# Side-chain edits to an antibody Fv against a cinnamoyl ester hydrolase

The site on this cinnamoyl ester hydrolase from Pseudomonadota poses a problem of mixed chemistry. Its helices and loops place nonpolar side chains among acidic, basic and amide groups, so a binder must cover greasy surface without leaving buried polar atoms unpaired. All structures and binding outcomes described here are computed, not measured.

Target sequence: MTQRGRLYGCPVEFALDALGGKWKTVIIARIKQGPLRYSELRRMIPSLSDKMLTQRLADLVEIGFVVLETSPDGKGRYALTERGQDLAAALQALYDWGSVHGRAEGVRFRSDIEAAA

Starting Fv: VH: QVQLVQSGSEVKKPGASVKVSCKASGYTFEDIIISWVRQAPGQGLEWMGWILPISGYTKYGNNLQGRVTVTTDTSTATAYMEVRSLTSDDTAVYYCARPGNIEFFDTLGVWGQGTLVTVSS VL: DVVMTQSPLSLPVTLGQPASISCRSSQSLLSRYSKADLNWFQQRPGQSPRRLIYKTSNRSSGVPDRFSGSGSGTTFTLKISRVEAEDVGIYYCMQDYKYPYTFGQGTKVEIK

Predicted complex (target, then binder):
């Protein structure tokens, strides 16, 4: 899926299209901590199917947010590109907004439930 | 509740090693970076490094000249920090810390209680 | 390494009055999309550090709104609008923009 040359109504529309599809933001948040192997991502996100993880990683690589690098140990790991690092900063702002306003409205987040267990 | 509980104070002689533990609870241990920070008596804070337990990937600070190793044991949800070849300059309180949220990286949002390591002859 | 320089290093304050602590980085901490990766910690006597502010101006959960952070680039400020007795302690800025992460020297806040 390529976004090159498409006309968007505004920059926010482009950003939301780039983030579109389930799980992309979750994958980015995990990789932002450090490079991860496919199997490690699978373990961190057990509700994400192999088919969906594979597709989402391919999408993130194609649009230039993620790259598969060979680590010094010879194993391939997914890492954020500079463009992907820029997006992670924007996602942090959205997270902060959602955390404040969601809780103010009584929204429950899965991370709060799992942390309590 | 997220908690980081560290091992007790230690007294060591110069040249020895020390290994401080940090037991985590209340979250999925292997998913989140653990950082180590130390503070010499009457001094400021010094970041030592971090480990991402699921991958074993680490980053270290510059000041300990390769004498520091951080590790984890996911079966016990425990992080470890070892300093080798101790000198009196390594006398400090050693803290473990983790990010305050899992979805987006921040750094030192939740802290352990600290472990005093005293190096004296 | 990014050097973080705090001023003042000692700050005697009067209860109920405002207080301000400055932090300067040796390199710009500019971010294109969000606030700079500059954090503030409070360490009360005998306690572990507690994060007050992350990303320049975001208060951590449970931090009173009398604490505020601001700044950009290389210059950052922590303000306490009305100092309370419980605010005694040492305050540190820290950058997590570039490895290795580095702290300022600390500012000791005490009641006059």
């Amino acid at each position: 899926m390529t976004q090159r040359g498409r006309l968007y109504g505004c920059p926010v529309e482009f950003a939301l299209d780039a983030l579109g599809g389930k799980w992309k933001t979750v994958i980015i948040a995990r990789i932002k901590q450090g490079p991860l192997r496919y199997s490690e991502l699978r373990r961190m996100i057990p509700s994400l199917s192999d088919k969906m993880l594979t597709q989402r990683l391919a999408d993130l690589v194609e649009i230039g947010f993620v790259v598969l690098e060979t680590s010094p140990d010879g194993k391939g790991r997914y890492a954020l590109t500079e463009r992907g690092q820029d997006l992670a900063a924007a996602l942090q702002a959205l997270y902060d907004w959602g955390s404040v306003h969601g809780r103010a409205e009584g929204v429950r987040f899965r991370s709060d439930i799992e942390a309590a267990a | 509740q997220v908690q980081l509980v560290q091992s007790g104070s230690e007294v060591k002689k110069p040249g020895a090693s020390v290994k401080v533990s940090c037991k985590a609870s209340g979250y999925t241990f292997e998913d989140i970076i653990i950082s180590w920070v130390r503070q010499a008596p009457g001094q400021g804070l010094e970041w030592m490094g971090w480990i991402l337990p699921i991958s074993g990937y680490t980053k270290y600070g510059n000041n300990l000249q390769g004498r520091v190793t951080v590790t984890t044991d996911t079966s016990t949800a425990t992080a470890y920090m070892e300093v080798r070849s101790l000198t009196s300059d390594d006398t400090a309180v050693y803290y473990c810390a983790r990010p305050g949220n899992i979805e987006f990286f921040d750094t030192l949002g939740v802290w352990g209680q600290g472990t005093l390591v005293t190096v004296s002859s | 390494d990014v050097v973080m320089t705090q001023s003042p290093l000692s700050l005697p304050v009067t209860l109920g009055q405002p207080a301000s602590i400055s932090c300067r980085s040796s390199q710009s901490l500019l971010s294109r999309y969000s606030k700079a990766d500059l954090n503030w910690f409070q360490q009360r006597p005998g306690q572990s550090p507690r994060r007050l502010i992350y990303k320049t101006s975001n208060r951590s959960s449970g931090v009173p709104d009398r604490f505020s952070g601001s700044g950009s680039g290389t210059t950052f400020t922590l303000k306490i609008s009305r100092v309370e007795a419980e605010d005694v302690g040492i305050y540190y800025c820290m950058q997590d923009y570039k490895y290795p992460y580095t702290f300022g020297q600390g500012t000791k806040v005490e009641i006059k």

HC and LC denote the binder's heavy and light chains, each numbered sequentially. Every step is compared with the baseline, the best design up to that point.

## 1. HC I54K

HC Ile54, in CDR-H2, rests against target Glu40, Arg43 and Met44. With lysine there, the Fv is a far poorer predicted binder, and the edit is dropped. No reliable pose emerges, so the contacts cannot explain the loss, though a positive charge may be unwelcome beside target Arg43 and Met44.

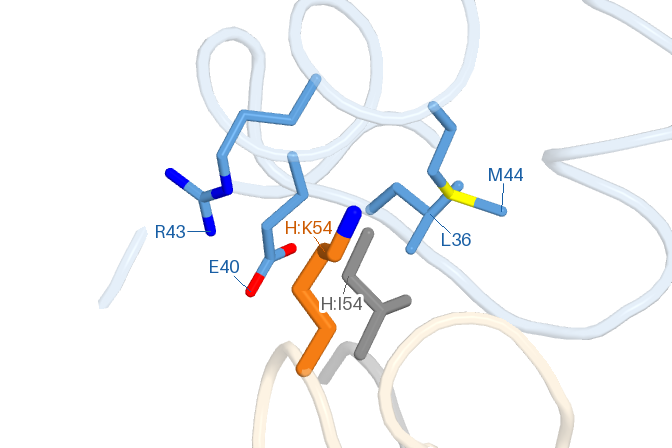
HC I54K near target Leu36, Glu40, Arg43 and Met44, with the old side chain gray, the new one orange and target residues blue. In every panel, a dashed line is a polar contact in that particular model; only those that persist from model to model count as bonds in the text.

## 2. HC I33R, E103G and F105Y

HC Ile33, in CDR-H1, packs against target Gln33 and forms a backbone hydrogen bond to it. In CDR-H3, HC Glu103 grazes target Ala29, Arg30 and Tyr95, while HC Phe105 brushes target Lys32 and Gln92.

The variant is a better predicted binder and becomes the baseline. HC Arg33 keeps the backbone bond and adds hydrogen bonds to the main chain of target Lys32 and Gln33. HC Tyr105 settles against target Gln92, which HC Gly103 only skims. Arginine suits exposed carbonyl oxygens and may drive the gain, but the three contributions cannot be separated.

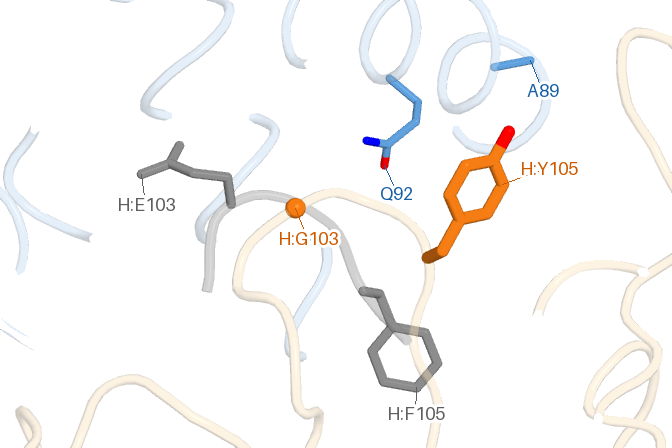
HC F105Y and E103G near target Ala89 and Gln92, with the old binder overlaid on the new pose.

## 3. HC I32L, G100P and I102Y

HC Ile32 and Ile102 lie at the fringe of target Gln33, and HC Gly100 makes no lasting contact. Together the edits give a better predicted binder, and all are kept. HC Leu32 now packs against target Gln33, and HC Tyr102 reaches target Ser111. HC Pro100 stays off the target but may stiffen CDR-H3, where HC Tyr105 gains a backbone hydrogen bond to target Gln92. Any of these could contribute.

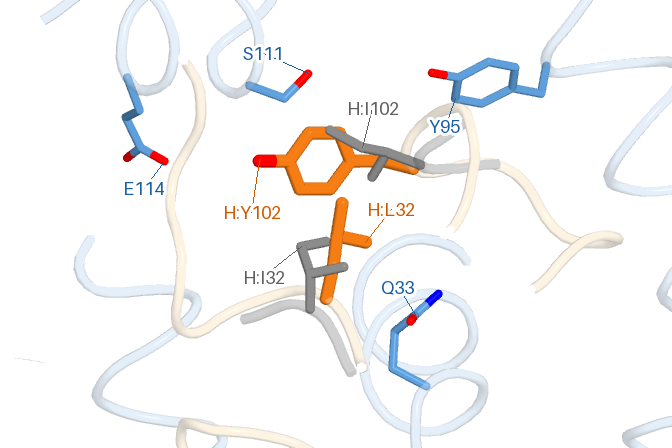
HC I102Y and I32L with target Gln33, Tyr95, Ser111 and Glu114.

## 4. HC Y57F

HC Tyr57, in CDR-H2, lies against target Pro35, Ser71, Pro72 and Arg77. Removing its hydroxyl yields a comparable predicted binder, and the baseline stands. Phenylalanine touches the same residues, suggesting that the hydroxyl adds little.

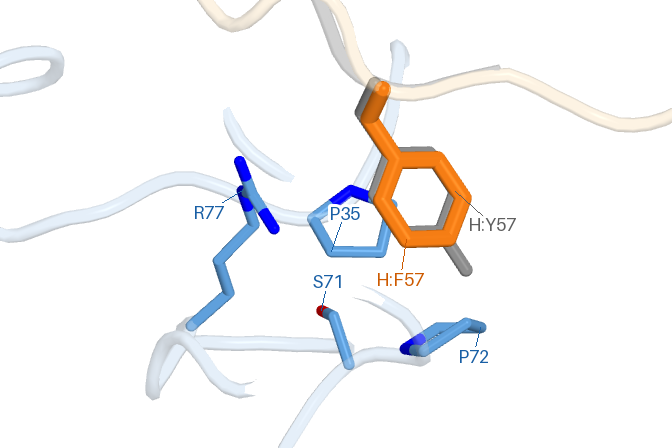
HC Y57F with target Pro35, Ser71, Pro72 and Arg77.

## 5. HC D31S, HC F104L and LC Y33F

HC Asp31 touches target Met44 and sits near the like charge of target Glu114. HC Phe104 nestles among target Ile28, Ala29, Ala88, Leu91, Gln92 and Tyr95, while LC Tyr33 meets target Asp86.

This combination is a poorer predicted binder and is set aside. HC Leu104 keeps a backbone bond to target Gln92 but packs only against Ala29 and Leu91. HC Ser31 makes glancing contact, and LC Phe33 still meets target Asp86. An underfilled pocket is a plausible cause, although the leucine is not tested alone.

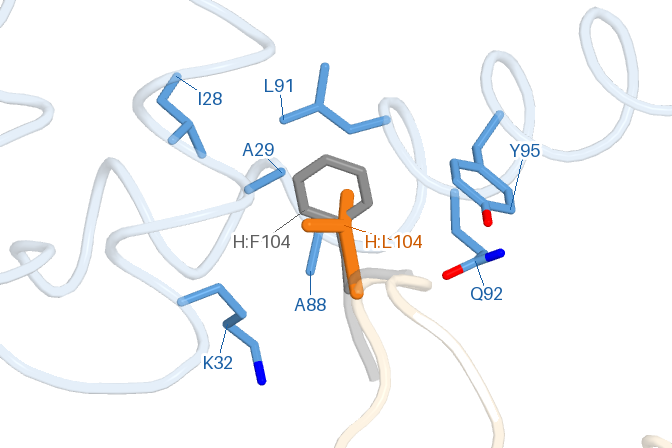
HC F104L among target Ile28, Ala29, Lys32, Ala88, Leu91, Gln92 and Tyr95.

## 6. LC S60A

LC Ser60, in CDR-L2, has no persistent contact with the target. The alanine variant is neither a better nor a poorer predicted binder, so serine stays. Alanine likewise makes no contact, and the loss of some peripheral HC packing has no evident cost.

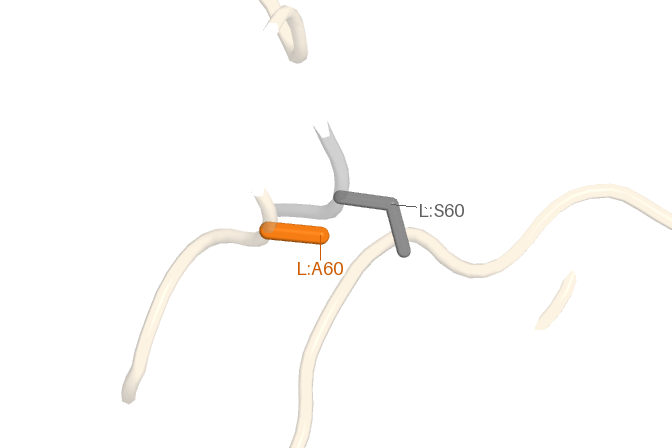
LC S60A, with no target residue close enough to draw.

## 7. HC I54R, LC R32N and LC S34V

HC Ile54 packs against target Glu40, Arg43 and Met44, with a backbone hydrogen bond to Arg43. In CDR-L1, LC Arg32 grazes target Asp86, and LC Ser34 has no stable contact.

The result is a poorer predicted binder, and the baseline is retained. HC Arg54 touches target Leu36, Glu40 and Met44 but loses Arg43. LC Asn32 hydrogen-bonds to target Asp86, while LC Val34 remains unengaged. As in step 1, a long cation may suit HC position 54 badly, though the LC edits could share responsibility.

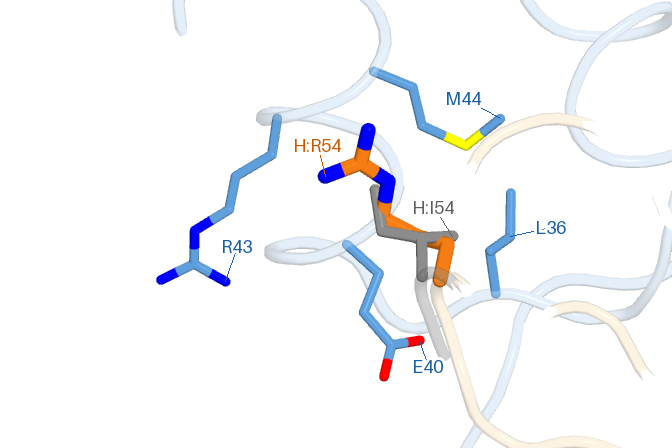
HC I54R with target Leu36, Glu40, Arg43 and Met44.

## 8. HC Y57Q and F104Y

HC Tyr57 spans target Pro35, Ser71, Pro72 and Arg77, and HC Phe104 fills the pocket between target Ala29 and Leu91. The pair gives an equivalent predicted binder and is not adopted. HC Gln57 retains only target Pro35. HC Tyr104 preserves the pocket contacts and hydrogen-bonds to the backbone of target Thr25. Either both edits matter little, or a gain offsets a loss.

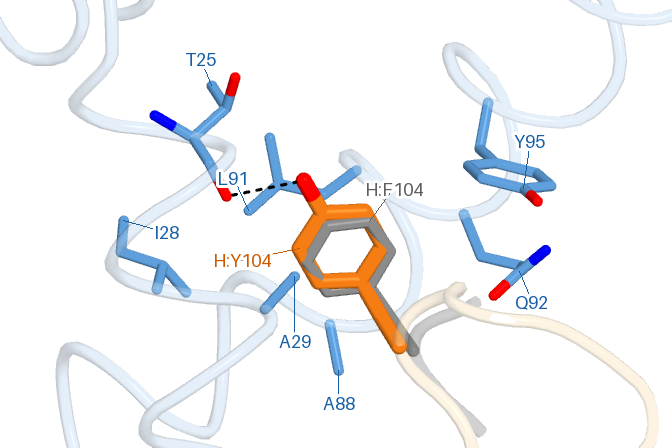
HC F104Y with target Thr25, Ile28, Ala29, Ala88, Leu91, Gln92 and Tyr95.

## 9. HC L52Q and I54V

In CDR-H2, HC Leu52 contacts target Gln33, Gly34 and Leu36, while HC Ile54 contacts target Glu40, Arg43 and Met44. A better predicted binder results, and both edits enter the baseline.

HC Gln52 keeps the same neighbors, and HC Val54 trades target Arg43 for Leu36. Nearby, HC Ser55 gains a hydrogen bond to the backbone of target Pro35, and HC Asp31 forms a salt bridge with target Arg30. The smaller valine may let the loops seat more favorably, but this step cannot apportion credit.

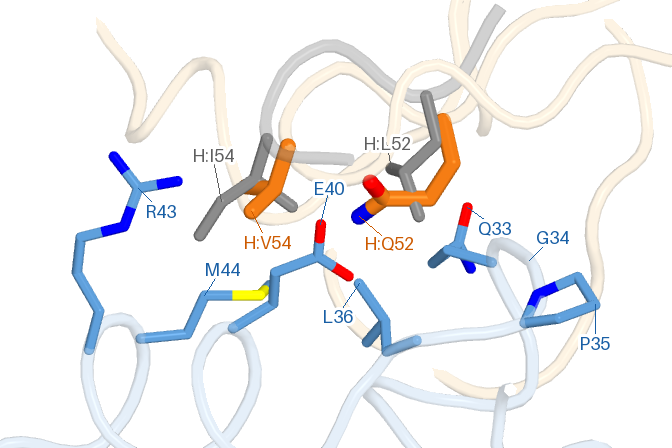
HC I54V and L52Q with target Gln33, Gly34, Pro35, Leu36, Glu40, Arg43 and Met44.

## 10. HC Y27R, L32Y and P99L

HC Tyr27, in CDR-H1, skims target Glu114. HC Leu32 packs against target Gln33, which HC Pro99 only brushes. The edited Fv is a much poorer predicted binder and is discarded.

HC Arg27 packs against target Glu114, but HC Thr28 loses its hydrogen bond to that residue. HC Tyr32 and Leu99 make only marginal contact with target Gln33. The replaced residues may support loop shape, which would help explain so large a loss.

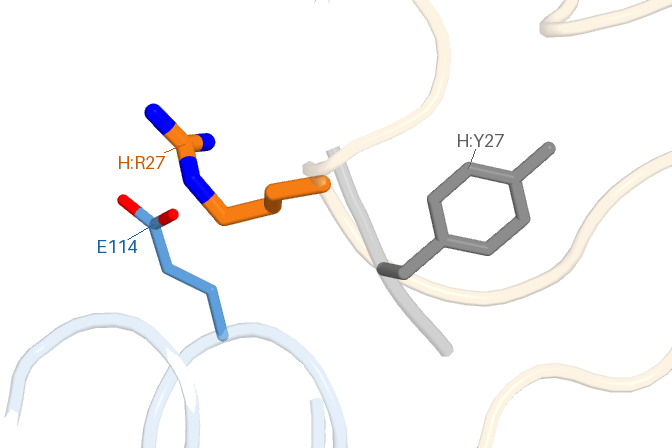
HC Y27R near target Glu114, with the old binder overlaid on the new pose.

## 11. HC T28H

HC Thr28, in CDR-H1, hydrogen-bonds to target Glu114. Histidine here makes the Fv a better predicted binder and is carried forward. It hydrogen-bonds to the backbone of target Arg110 and Ile113 and packs against Arg110 and Ala115. The imidazole ring offers both polar nitrogens and a flat face, probably holding this C-terminal stretch more effectively than threonine can.

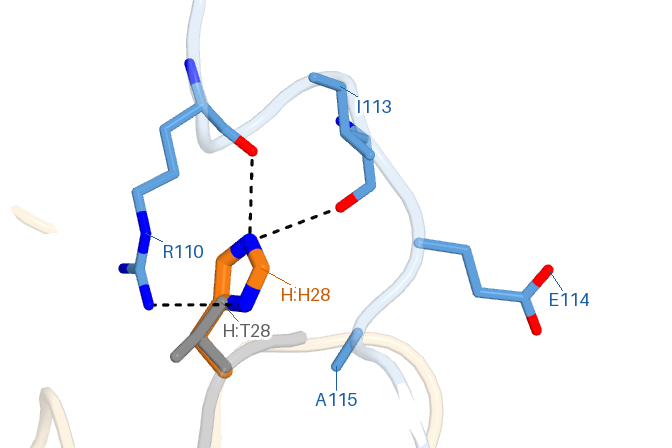
HC T28H with target Arg110, Ile113, Glu114 and Ala115.

## 12. HC Y27E, P99V and F104Y

HC Tyr27 and Pro99 lightly touch target Ala115 and Gln33, respectively, while HC Phe104 occupies its pocket. This variant is a far poorer predicted binder, leaving the baseline in place.

HC Tyr104 again keeps the pocket contacts and bonds to target Thr25, and HC Val99 remains marginal. HC Glu27 grazes the like-charged target Glu114, and HC His28 loses its hydrogen bonds to the target backbone. Because Tyr104 is tolerated in step 8, suspicion falls on HC positions 27 and 99, both also changed in step 10.

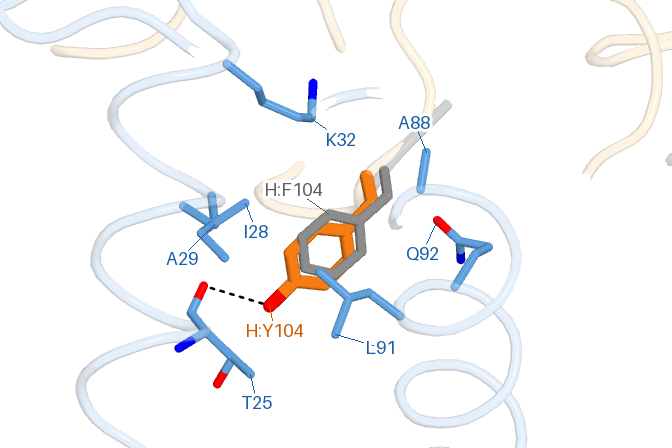
HC F104Y with target Thr25, Ile28, Ala29, Lys32, Ala88, Leu91 and Gln92.

## 13. HC Q52S, Y102I and Y105H

HC Gln52 lies along target Gln33, Gly34 and Leu36. HC Tyr102 meets target Ser111, and HC Tyr105 covers target Ala88, Ala89 and Gln92. The edits produce a much poorer predicted binder, and none is kept.

HC Ser52 scarcely reaches target Gln33, HC Ile102 meets target Arg30 instead of Ser111, and HC His105 packs and hydrogen-bonds only with target Gln92. HC His28 also loses its bonds to the target backbone. Smaller side chains may loosen several parts of the interface at once.

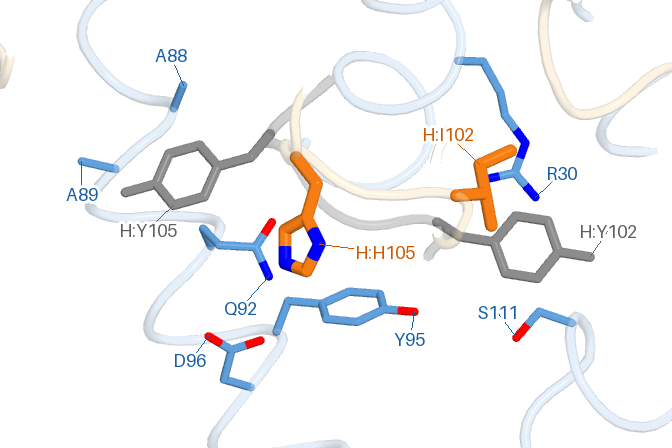
HC Y105H and Y102I with target Arg30, Ala88, Ala89, Gln92, Tyr95, Asp96 and Ser111.

## 14. HC Y105D

HC Tyr105 rests on target Ala88, Ala89 and Gln92, with a backbone hydrogen bond to Gln92. With aspartate, the Fv is a similar predicted binder, and tyrosine stays. HC Asp105 gives up the alanines but keeps the packing and backbone bond at target Gln92. The ring thus seems dispensable, pointing to HC positions 52 and 102 as likelier sources of the loss in step 13.

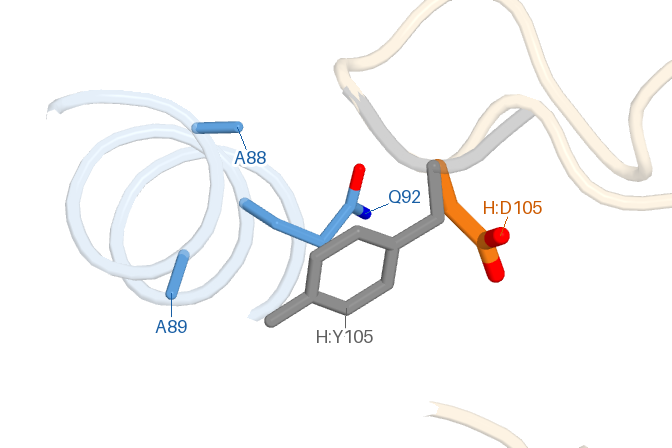
HC Y105D with target Ala88, Ala89 and Gln92.

## 15. HC V54I

HC Val54 sits against target Leu36, Glu40 and Met44. Restoring isoleucine gives a poorer predicted binder, so valine remains. Isoleucine packs only against target Met44, and HC Ser55 loses its hydrogen bond to target Pro35. The extra carbon probably hinders seating of CDR-H2. This comparison isolates a benefit of valine, at least alongside HC Gln52.

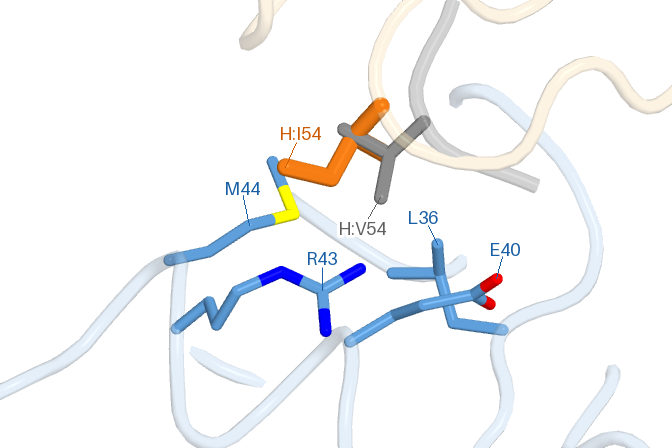
HC V54I with target Leu36, Glu40, Arg43 and Met44.

## The resulting design

The best design is the baseline set in step 11, a far better predicted binder than the starting Fv, with a confidently modelled interface. It carries HC T28H, I32L, I33R, L52Q, I54V, G100P, I102Y, E103G and F105Y, and its LC is unchanged.

Final Fv: VH: QVQLVQSGSEVKKPGASVKVSCKASGYHFEDLRISWVRQAPGQGLEWMGWIQPVSGYTKYGNNLQGRVTVTTDTSTATAYMEVRSLTSDDTAVYYCARPPNYGFYDTLGVWGQGTLVTVSS VL: DVVMTQSPLSLPVTLGQPASISCRSSQSLLSRYSKADLNWFQQRPGQSPRRLIYKTSNRSSGVPDRFSGSGSGTTFTLKISRVEAEDVGIYYCMQDYKYPYTFGQGTKVEIK

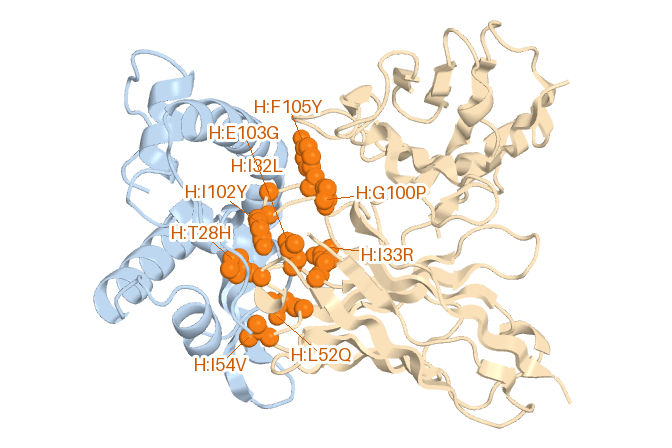
The final complex, with the target pale blue, the binder pale orange and side chains that differ from the start as orange spheres.

## What the predictions favor

The HC carries nearly the whole interface. The predictions favor an aromatic ring at HC 104, in the pocket lined by target Ile28, Ala29, Leu91 and Tyr95, and a compact valine at HC 54, against target Leu36 and Met44. Exposed target backbone suits hydrogen-bonding side chains: histidine at HC 28 for Arg110 and Ile113, and arginine at HC 33 for Lys32 and Gln33. Only the valine and histidine are supported by single-edit comparisons.

The favored design also keeps HC Leu32, Gln52 and Tyr102 as packing partners, while HC Glu30, Asp31 and Asp106 form salt bridges with basic target residues. HC positions 57 and 105 appear more permissive. The predictions argue against long cations at HC 54 and, less certainly because the edits are grouped, against shrinking HC 52, 102 or 104 or replacing HC Tyr27 and Pro99 together.